User: I have a 63-residue minibinder and its target, a bacteriocin immunity protein from Lactiplantibacillus. How does the starting design sit?

Target: MMKQQQKLARLTTVNQLLEQLNTSVPIEKVEIRKLISQAYATINQPDSVTKRYQQIPDAINELIGQLQVMAVAKKYHFSSEQDQLIANLTTSTNKMFAHGWYGLIAMSGIGK

Starting design: SMITILLIIRAGVEKGLSDEEFEKTVDKYAEENGFSEKERKELRRFMMRRFRLVKRLYKKENQ

Backbone model:
């Protein structure tokens, strides 16, 4: 069981990444900005740190899945910066990626 | 890298790969990058879950 301070730190990181992704998206791309806003609301609506922390995996996985659908459908071309933010959101939501081995492998992978 | 993993998932859905075809793609990626047996199992679980999710959501959008 993660301590409350660690849960708060994880929430701060996820919220910062969501804000950065939102800022990177042109304001006229309403559909993408709505998806980001919905994930933010899902995570931050509960009234306790523990309940908010518990929202992170499902909310972020749904967001990233929907963004990947947009990429497949060619509705939006994600920049390199945006792809990195999406990758960072993905790694922030799974305890397997919080283990050093996944982080080390991902950072040392070929090319990108 | 996680970017590469997410791009492989996008490409698999875009190409219309079956689950079996995509699993072979994942195994080839893991072999080429020298993942241990434990790392391969975790990578396969993640990539297959995300691939199935994106495929399901993409199919809904097109219906």
């Amino acid at each position: 069981m993660m301590k409350q301070q660690q849960k708060l730190a994880r929430l701060t990181t996820v919220n910062q990444l969501l804000e950065q992704l939102n800022t990177s998206v042109p304001i006229e791309k309403v559909e993408i900005r709505k998806l980001i806003s919905q994930a933010y609301a899902t995570i931050n609506q509960p009234d306790s740190v523990t309940k908010r922390y518990q929202q992170i995996p499902d909310a972020i996985n749904e967001l990233i899945g929907q963004l990947q659908v947009m990429a497949v459908a060619k509705k939006y071309h994600f920049s390199s910066e945006q792809d990195q933010l999406i990758a960072n959101l993905t790694t922030s939501t799974n305890k397997m990626f919080a283990h050093g081995w996944y982080g080390l492998i991902a950072m040392s992978g070929i090319g990108k | 890298s996680m970017i590469t993993i997410l791009l492989i998932i996008r490409a698999g859905v875009e190409k219309g790969l079956s689950d079996e075809e995509f699993e072979k793609t994942v195994d080839k990626y893991a072999e080429e990058n020298g993942f241990s047996e434990k790392e391969r199992k975790e990578l396969r679980r993640f990539m297959m879950r995300r691939f199935r999710l994106v495929k399901r959501l993409y199919k809904k959008e097109n219906q």

Expert: It lays helices 1 and 3 against a mostly helical face of the target. Helix 1 runs from the target's Ala87 and Thr90 toward Val72, while helix 3 passes Phe97, Asn61, Gln68 and Val69. All structures and outcomes here are computed predictions, with no experimental check.

Each mutant is compared with the baseline, the best design so far. Swapped residues are the binder's, and the partners I name for them are the target's.

User: What happens with tyrosine in place of Arg50?

Expert: Arg50, on helix 3, hydrogen bonds to Asn61 and Gln68 and rests against Ile64. With tyrosine, predicted affinity falls sharply. The mutant cannot be placed reliably, so its contacts are unknown, but a rigid ring may not fit where a flexible chain does.

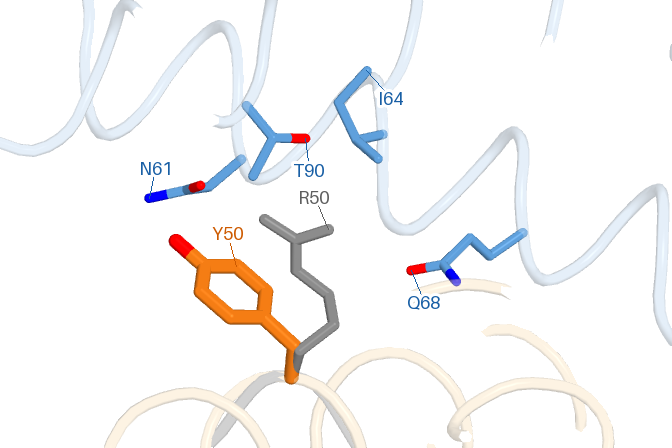
Tyrosine in place of Arg50, overlaid on the earlier pose near Asn61, Ile64 and Gln68, with the old side chain gray, the new one orange and target residues blue. These views use one predicted model apiece and draw its polar contacts as dashes; the description keeps to bonds found in a majority of the models.

User: And threonine in place of Leu57?

Expert: Leu57, further along helix 3, lies over Gly65 and Val69. The swap is predicted to destabilize the complex. Threonine keeps Val69 but loses Gly65, and the binder's Glu61 loses its salt bridge to Lys75. Glycine leaves a hollow in a helix surface, which threonine is probably too short to fill.

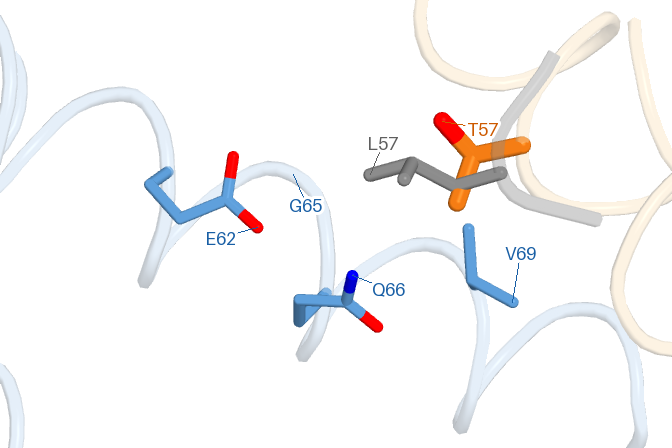
Threonine in place of Leu57, near Gly65 and Val69.

User: What about valine in place of Leu43?

Expert: Leu43, on helix 3, has no lasting contact with the target. Predicted affinity is about the same. Valine just grazes Ile105, so the position seems peripheral.

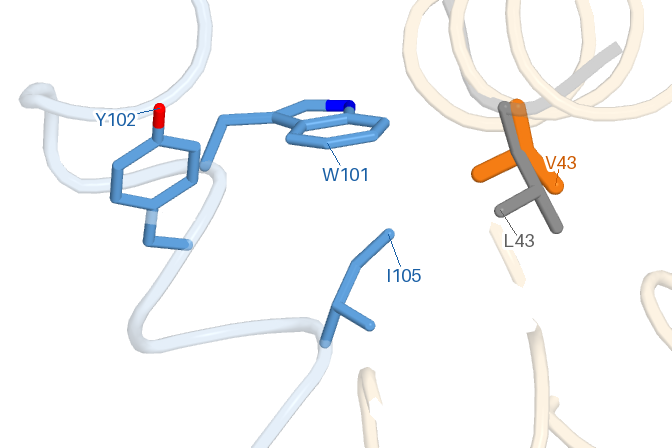
Valine in place of Leu43, near Trp101 and Ile105.

User: How does glutamine in place of Arg50 fare?

Expert: This again removes the arginine that reaches Asn61, Ile64 and Gln68. Predicted affinity rises, and the mutant becomes the baseline. Glutamine only brushes Asn61, Ile64 and Gly65, but the binder's Arg10 now hydrogen bonds to Gln68 and its Val54 meets Gly65. A smaller polar side chain may let the helices settle better, which would also fit the tyrosine result.

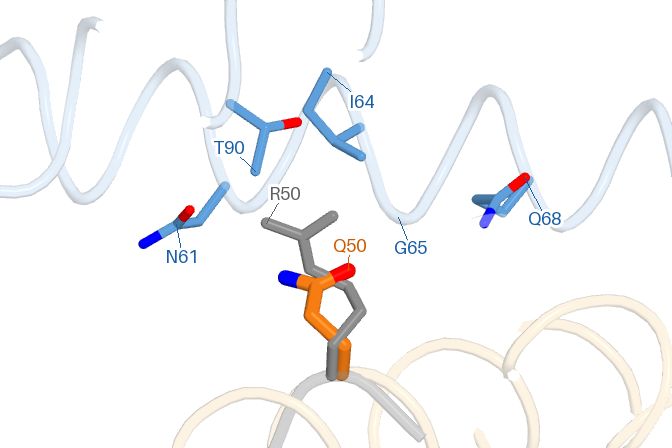
Glutamine in place of Arg50, near Asn61, Ile64, Gly65 and Gln68.

User: Leucine in place of Phe46?

Expert: Phe46, on helix 3, presses against Thr90 and Phe97. The swap leaves predicted affinity essentially unchanged. Leucine gives up those contacts and only skims Asn94, so the ring appears less important than its packing suggests.

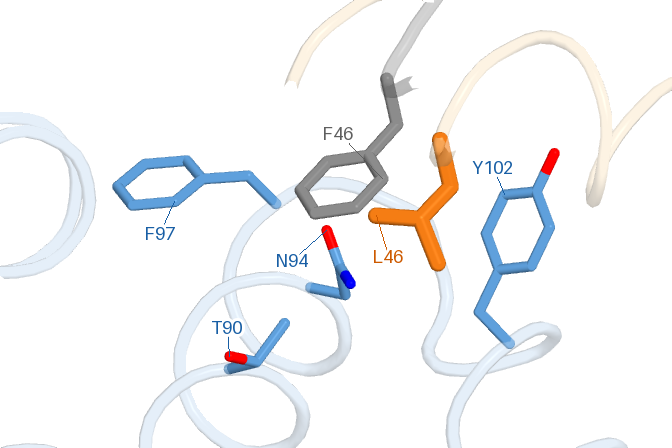
Leucine in place of Phe46, near Thr90, Asn94 and Phe97.

User: What does phenylalanine in place of Ser1 do?

Expert: Ser1, at the binder's amino terminus, makes no consistent contact. The swap is predicted to destabilize the complex greatly. The ring reaches Trp101, while the binder's Met2 loses Thr91. Bulk may disturb the start of helix 1, though these contacts hardly explain so large an effect.

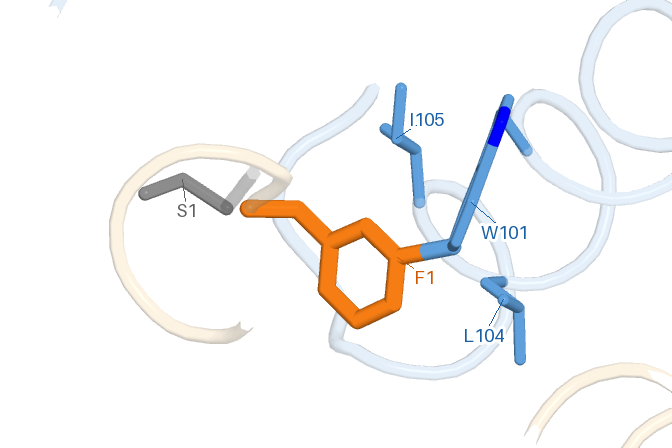
Phenylalanine in place of Ser1, near Trp101, Leu104 and Ile105.

User: And tyrosine in place of Leu57?

Expert: In this baseline, Leu57 covers Gly65, Gln66 and Val69. Predicted affinity falls steeply. Tyrosine hydrogen bonds to Glu62 and still touches Gln66 and Val69, but it leaves Gly65, and the binder's Tyr58 loses Val69. The ring seems to overshoot the hollow that threonine underfills.

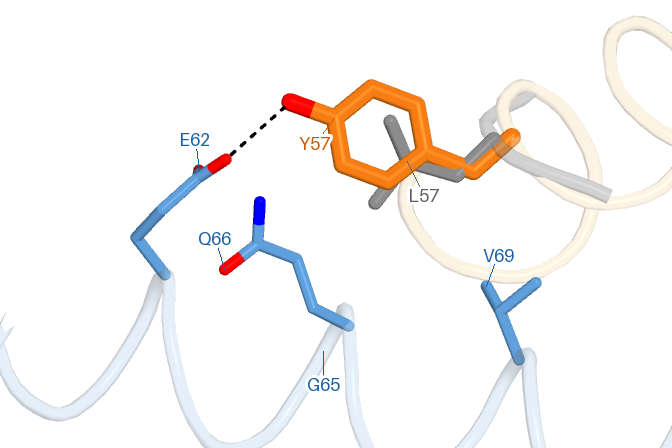
Tyrosine in place of Leu57, near Glu62, Gly65, Gln66 and Val69.

User: What about aspartate in place of Glu39?

Expert: Glu39, early in helix 3, has only a glancing contact with Trp101. Predicted affinity holds steady. Aspartate keeps the charge and is similarly loose beside Gly100 and Trp101, so length probably matters little here.

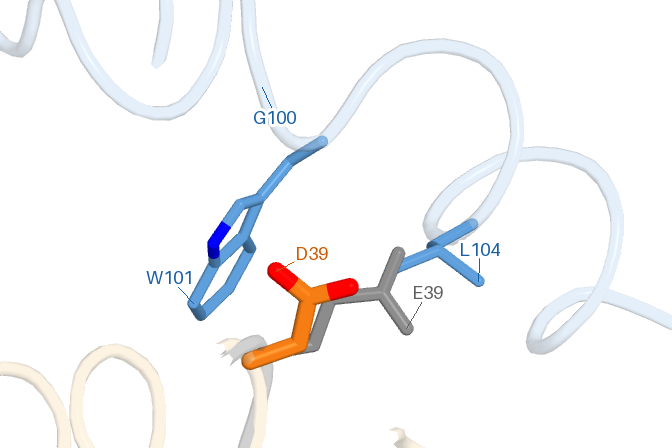
Aspartate in place of Glu39, near Gly100 and Trp101.

User: Asparagine in place of Arg10?

Expert: Arg10, on helix 1, hydrogen bonds to Gln68, touches Ala71 and forms a salt bridge with Asp83. The swap makes no real difference to predicted affinity. Asparagine loses the salt bridge but keeps the bond to Gln68 and meets Val72. New hydrogen bonds from the binder's Arg49 to Asn94 and its Gln50 to Gln68 may compensate.

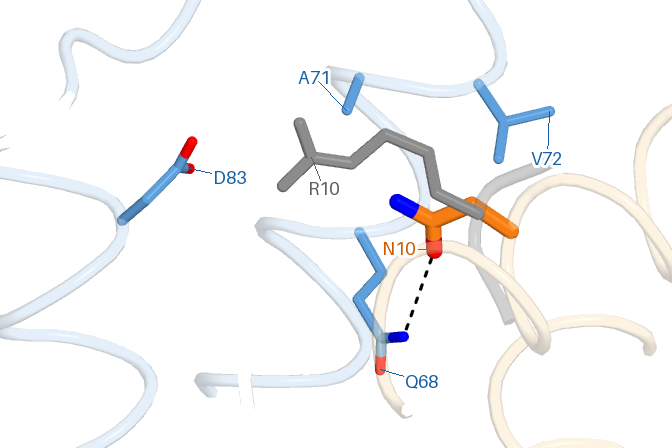
Asparagine in place of Arg10, near Gln68, Val72 and Asp83.

User: What if the charge is reversed, with arginine in place of Glu39?

Expert: The glutamate, as before, merely brushes Trp101. Predicted affinity stays level. Arginine lies along Trp101 and Leu104 without evident benefit, suggesting that this edge accepts either charge.

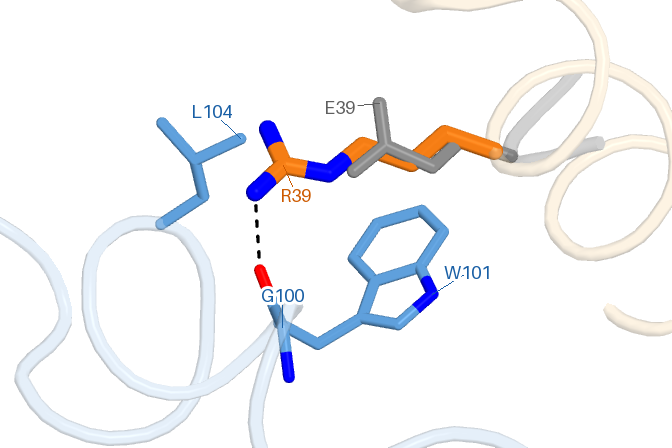
Arginine in place of Glu39, near Trp101 and Leu104.

User: How about glutamate in place of Leu7?

Expert: Leu7, on helix 1, sits in light contact with Asp83. Predicted affinity falls a long way, and no dependable binding arrangement emerges. Glutamate would put a negative charge beside that aspartate, so repulsion is plausible. Losing leucine might also weaken the binder's own fold.

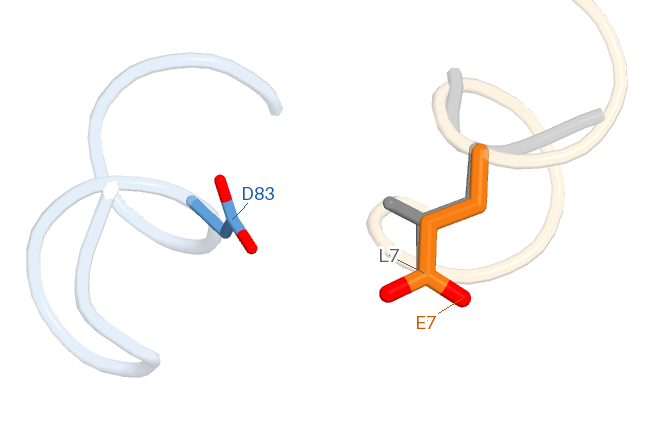
Glutamate in place of Leu7, near Asp83.

User: And histidine in place of Leu53?

Expert: Leu53, on helix 3, only skims Asn61, Glu62 and Gly65. The swap is predicted to stabilize the complex, so it joins Gln50 in the baseline. Histidine hydrogen bonds to the backbone of Asn61, and the binder's Gln50 now bonds to that residue too. This polar patch probably suits a hydrogen-bonding side chain better than a loosely placed hydrocarbon.

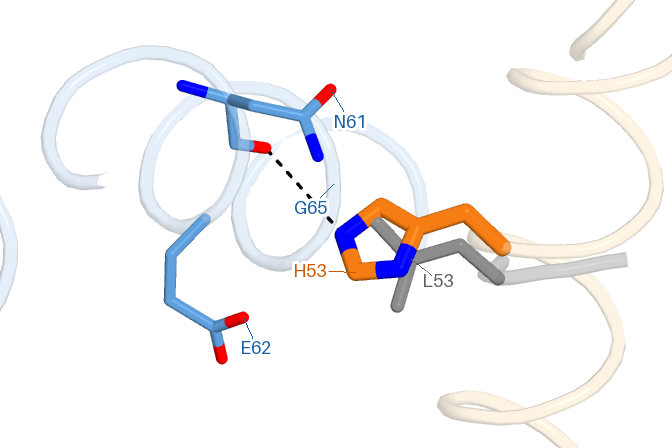
Histidine in place of Leu53, near Asn61, Glu62 and Gly65.

User: What does alanine in place of Glu14 do?

Expert: Glu14, on helix 1, forms a salt bridge with Lys74. Predicted affinity is much the same without it. Alanine only grazes Val72. Salt bridges at an interface's rim compete with water and often add little, which may apply here.

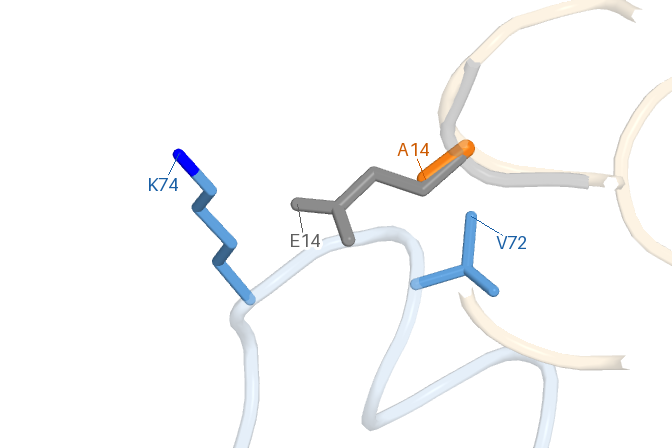
Alanine in place of Glu14, near Val72 and Lys74.

User: Does valine in place of Leu43 behave differently on this baseline?

Expert: Leu43 now has a faint contact with Met96. Once more, predicted affinity is about unchanged. Valine meets Trp101 and the binder's Phe35 reaches Ile105, but packing in this region apparently counts for little.

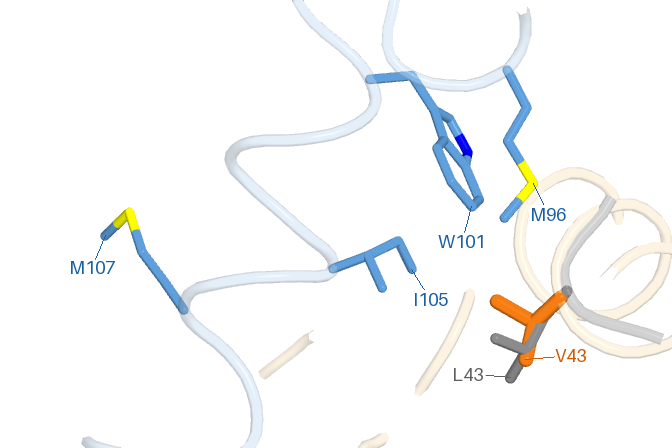
Valine in place of Leu43, near Met96, Trp101 and Ile105.

User: Tyrosine in place of Leu6?

Expert: Leu6, on helix 1, nestles against Ile86 and Ala87, and its backbone hydrogen bonds to Gln68. The swap is predicted to destabilize the complex severely. Tyrosine keeps that bond and Ile86, but trades Ala87 for side-chain contact with Gln68 and Asp83, while the binder's Arg10 stops resting against Gln68. The ring is probably too large for this nonpolar niche.

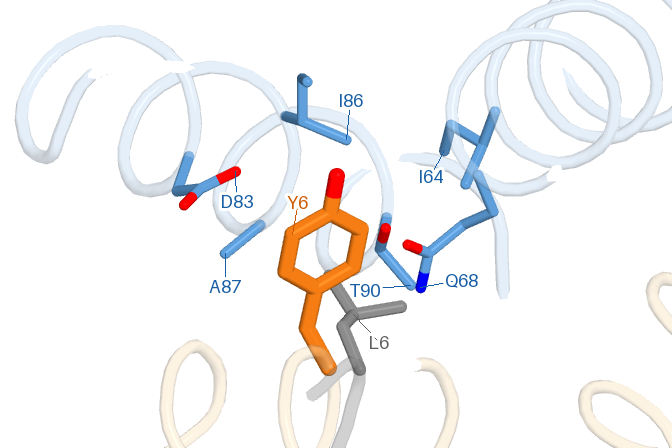
Tyrosine in place of Leu6, near Gln68, Asp83, Ile86 and Ala87.

User: What about valine in place of Leu57?

Expert: The leucine still spans Gly65, Gln66 and Val69. With valine, predicted affinity falls heavily. It touches only Val69, and the binder's Gln50 loses its bond to Asn61. Valine is nonpolar yet shares threonine's short, branched shape, so reach and shape seem to matter more than hydrophobicity alone.

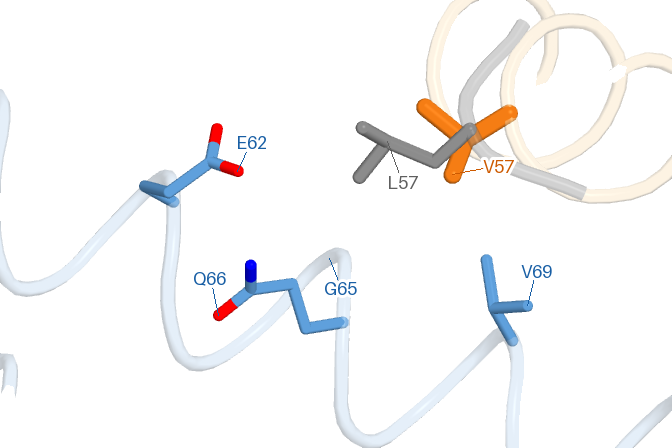
Valine in place of Leu57, near Gly65, Gln66 and Val69.

User: And arginine in place of Glu61?

Expert: The binder's Glu61, late in helix 3, pairs with Lys75 but lies close to the like-charged Glu31. Predicted affinity shows no clear change. Arginine pairs with Glu31 and touches Val69, but now sits near the positive Lys75. Either charge meets both attraction and repulsion, which likely evens out.

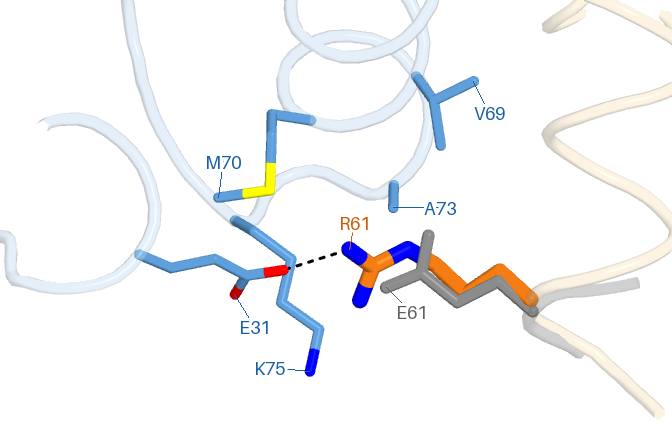
Arginine in place of Glu61, near Glu31, Val69 and Lys75.

User: How does histidine in place of Ser1 fare?

Expert: In this baseline, Ser1 just brushes Met107. Predicted affinity falls. Histidine makes only fleeting contacts with Gln84, Ile105, Gly109 and Ile110, which do not explain the loss. Together with phenylalanine, it suggests that rings are poorly accommodated at this terminus.

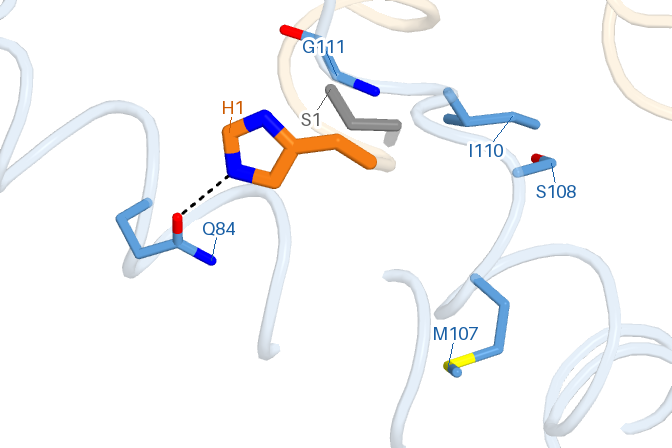
Histidine in place of Ser1, near Gln84, Met107 and Ile110.

User: What about phenylalanine in place of Val54?

Expert: Val54, on helix 3, sits against Gln68. The swap is predicted to destabilize the complex strongly. Phenylalanine keeps Gln68 and adds Gly65, but the binder's Gln50 loses its bond to Asn61, its Val13 leaves Val72 and its Ile3 leaves Asp83. Although other contacts form, the ring probably wedges both helices out of position.

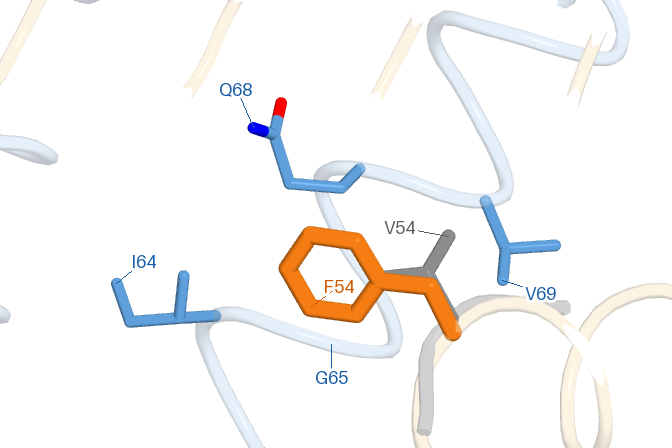
Phenylalanine in place of Val54, near Gly65, Gln68 and Val69.

User: Which design comes out best overall?

Expert: The one with glutamine in place of Arg50 and histidine in place of Leu53. Its interface is modelled with confidence, and its predicted affinity is far above the starting design's.

Final design: SMITILLIIRAGVEKGLSDEEFEKTVDKYAEENGFSEKERKELRRFMMRQFRHVKRLYKKENQ

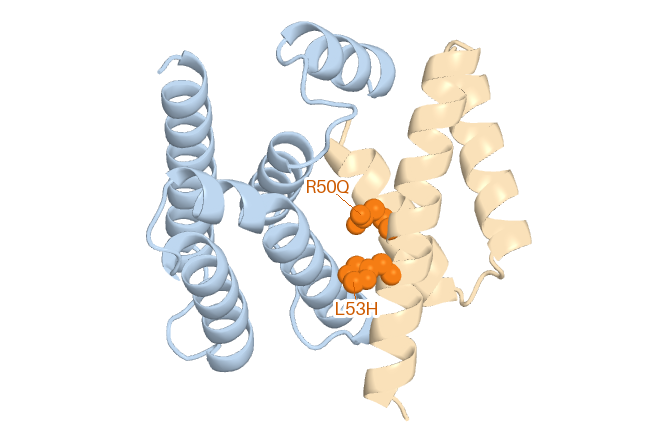
The whole final complex, with the target pale blue, the binder pale orange, and the changed side chains, Gln50 and His53, as orange spheres.

User: So what does this target want from a binder?

Expert: The predictions favor a close fit along the target helix running from Asn61 to Ala73. On the binder, that means modest polar side chains, Gln50 and His53, hydrogen bonding to Asn61, a small Val54 against Gln68, and Leu57 over Gly65 and Val69. On helix 1, they favor Leu6 against Ile86 and Ala87, with leucine kept at position 7. The binder's Met2, Ile3, Val13 and Tyr58 also line the interface, but no swap tests them.

Binder positions 10, 14, 39, 43, 46 and 61 tolerate the swaps tried, even where a salt bridge disappears. The predictions argue against bulky rings at positions 1, 6, 50, 54 and 57, short branched side chains at 57, and a negative charge at 7 beside the target's Asp83. Throughout, they favor side chains that fit the available space over ones that simply touch more of the target.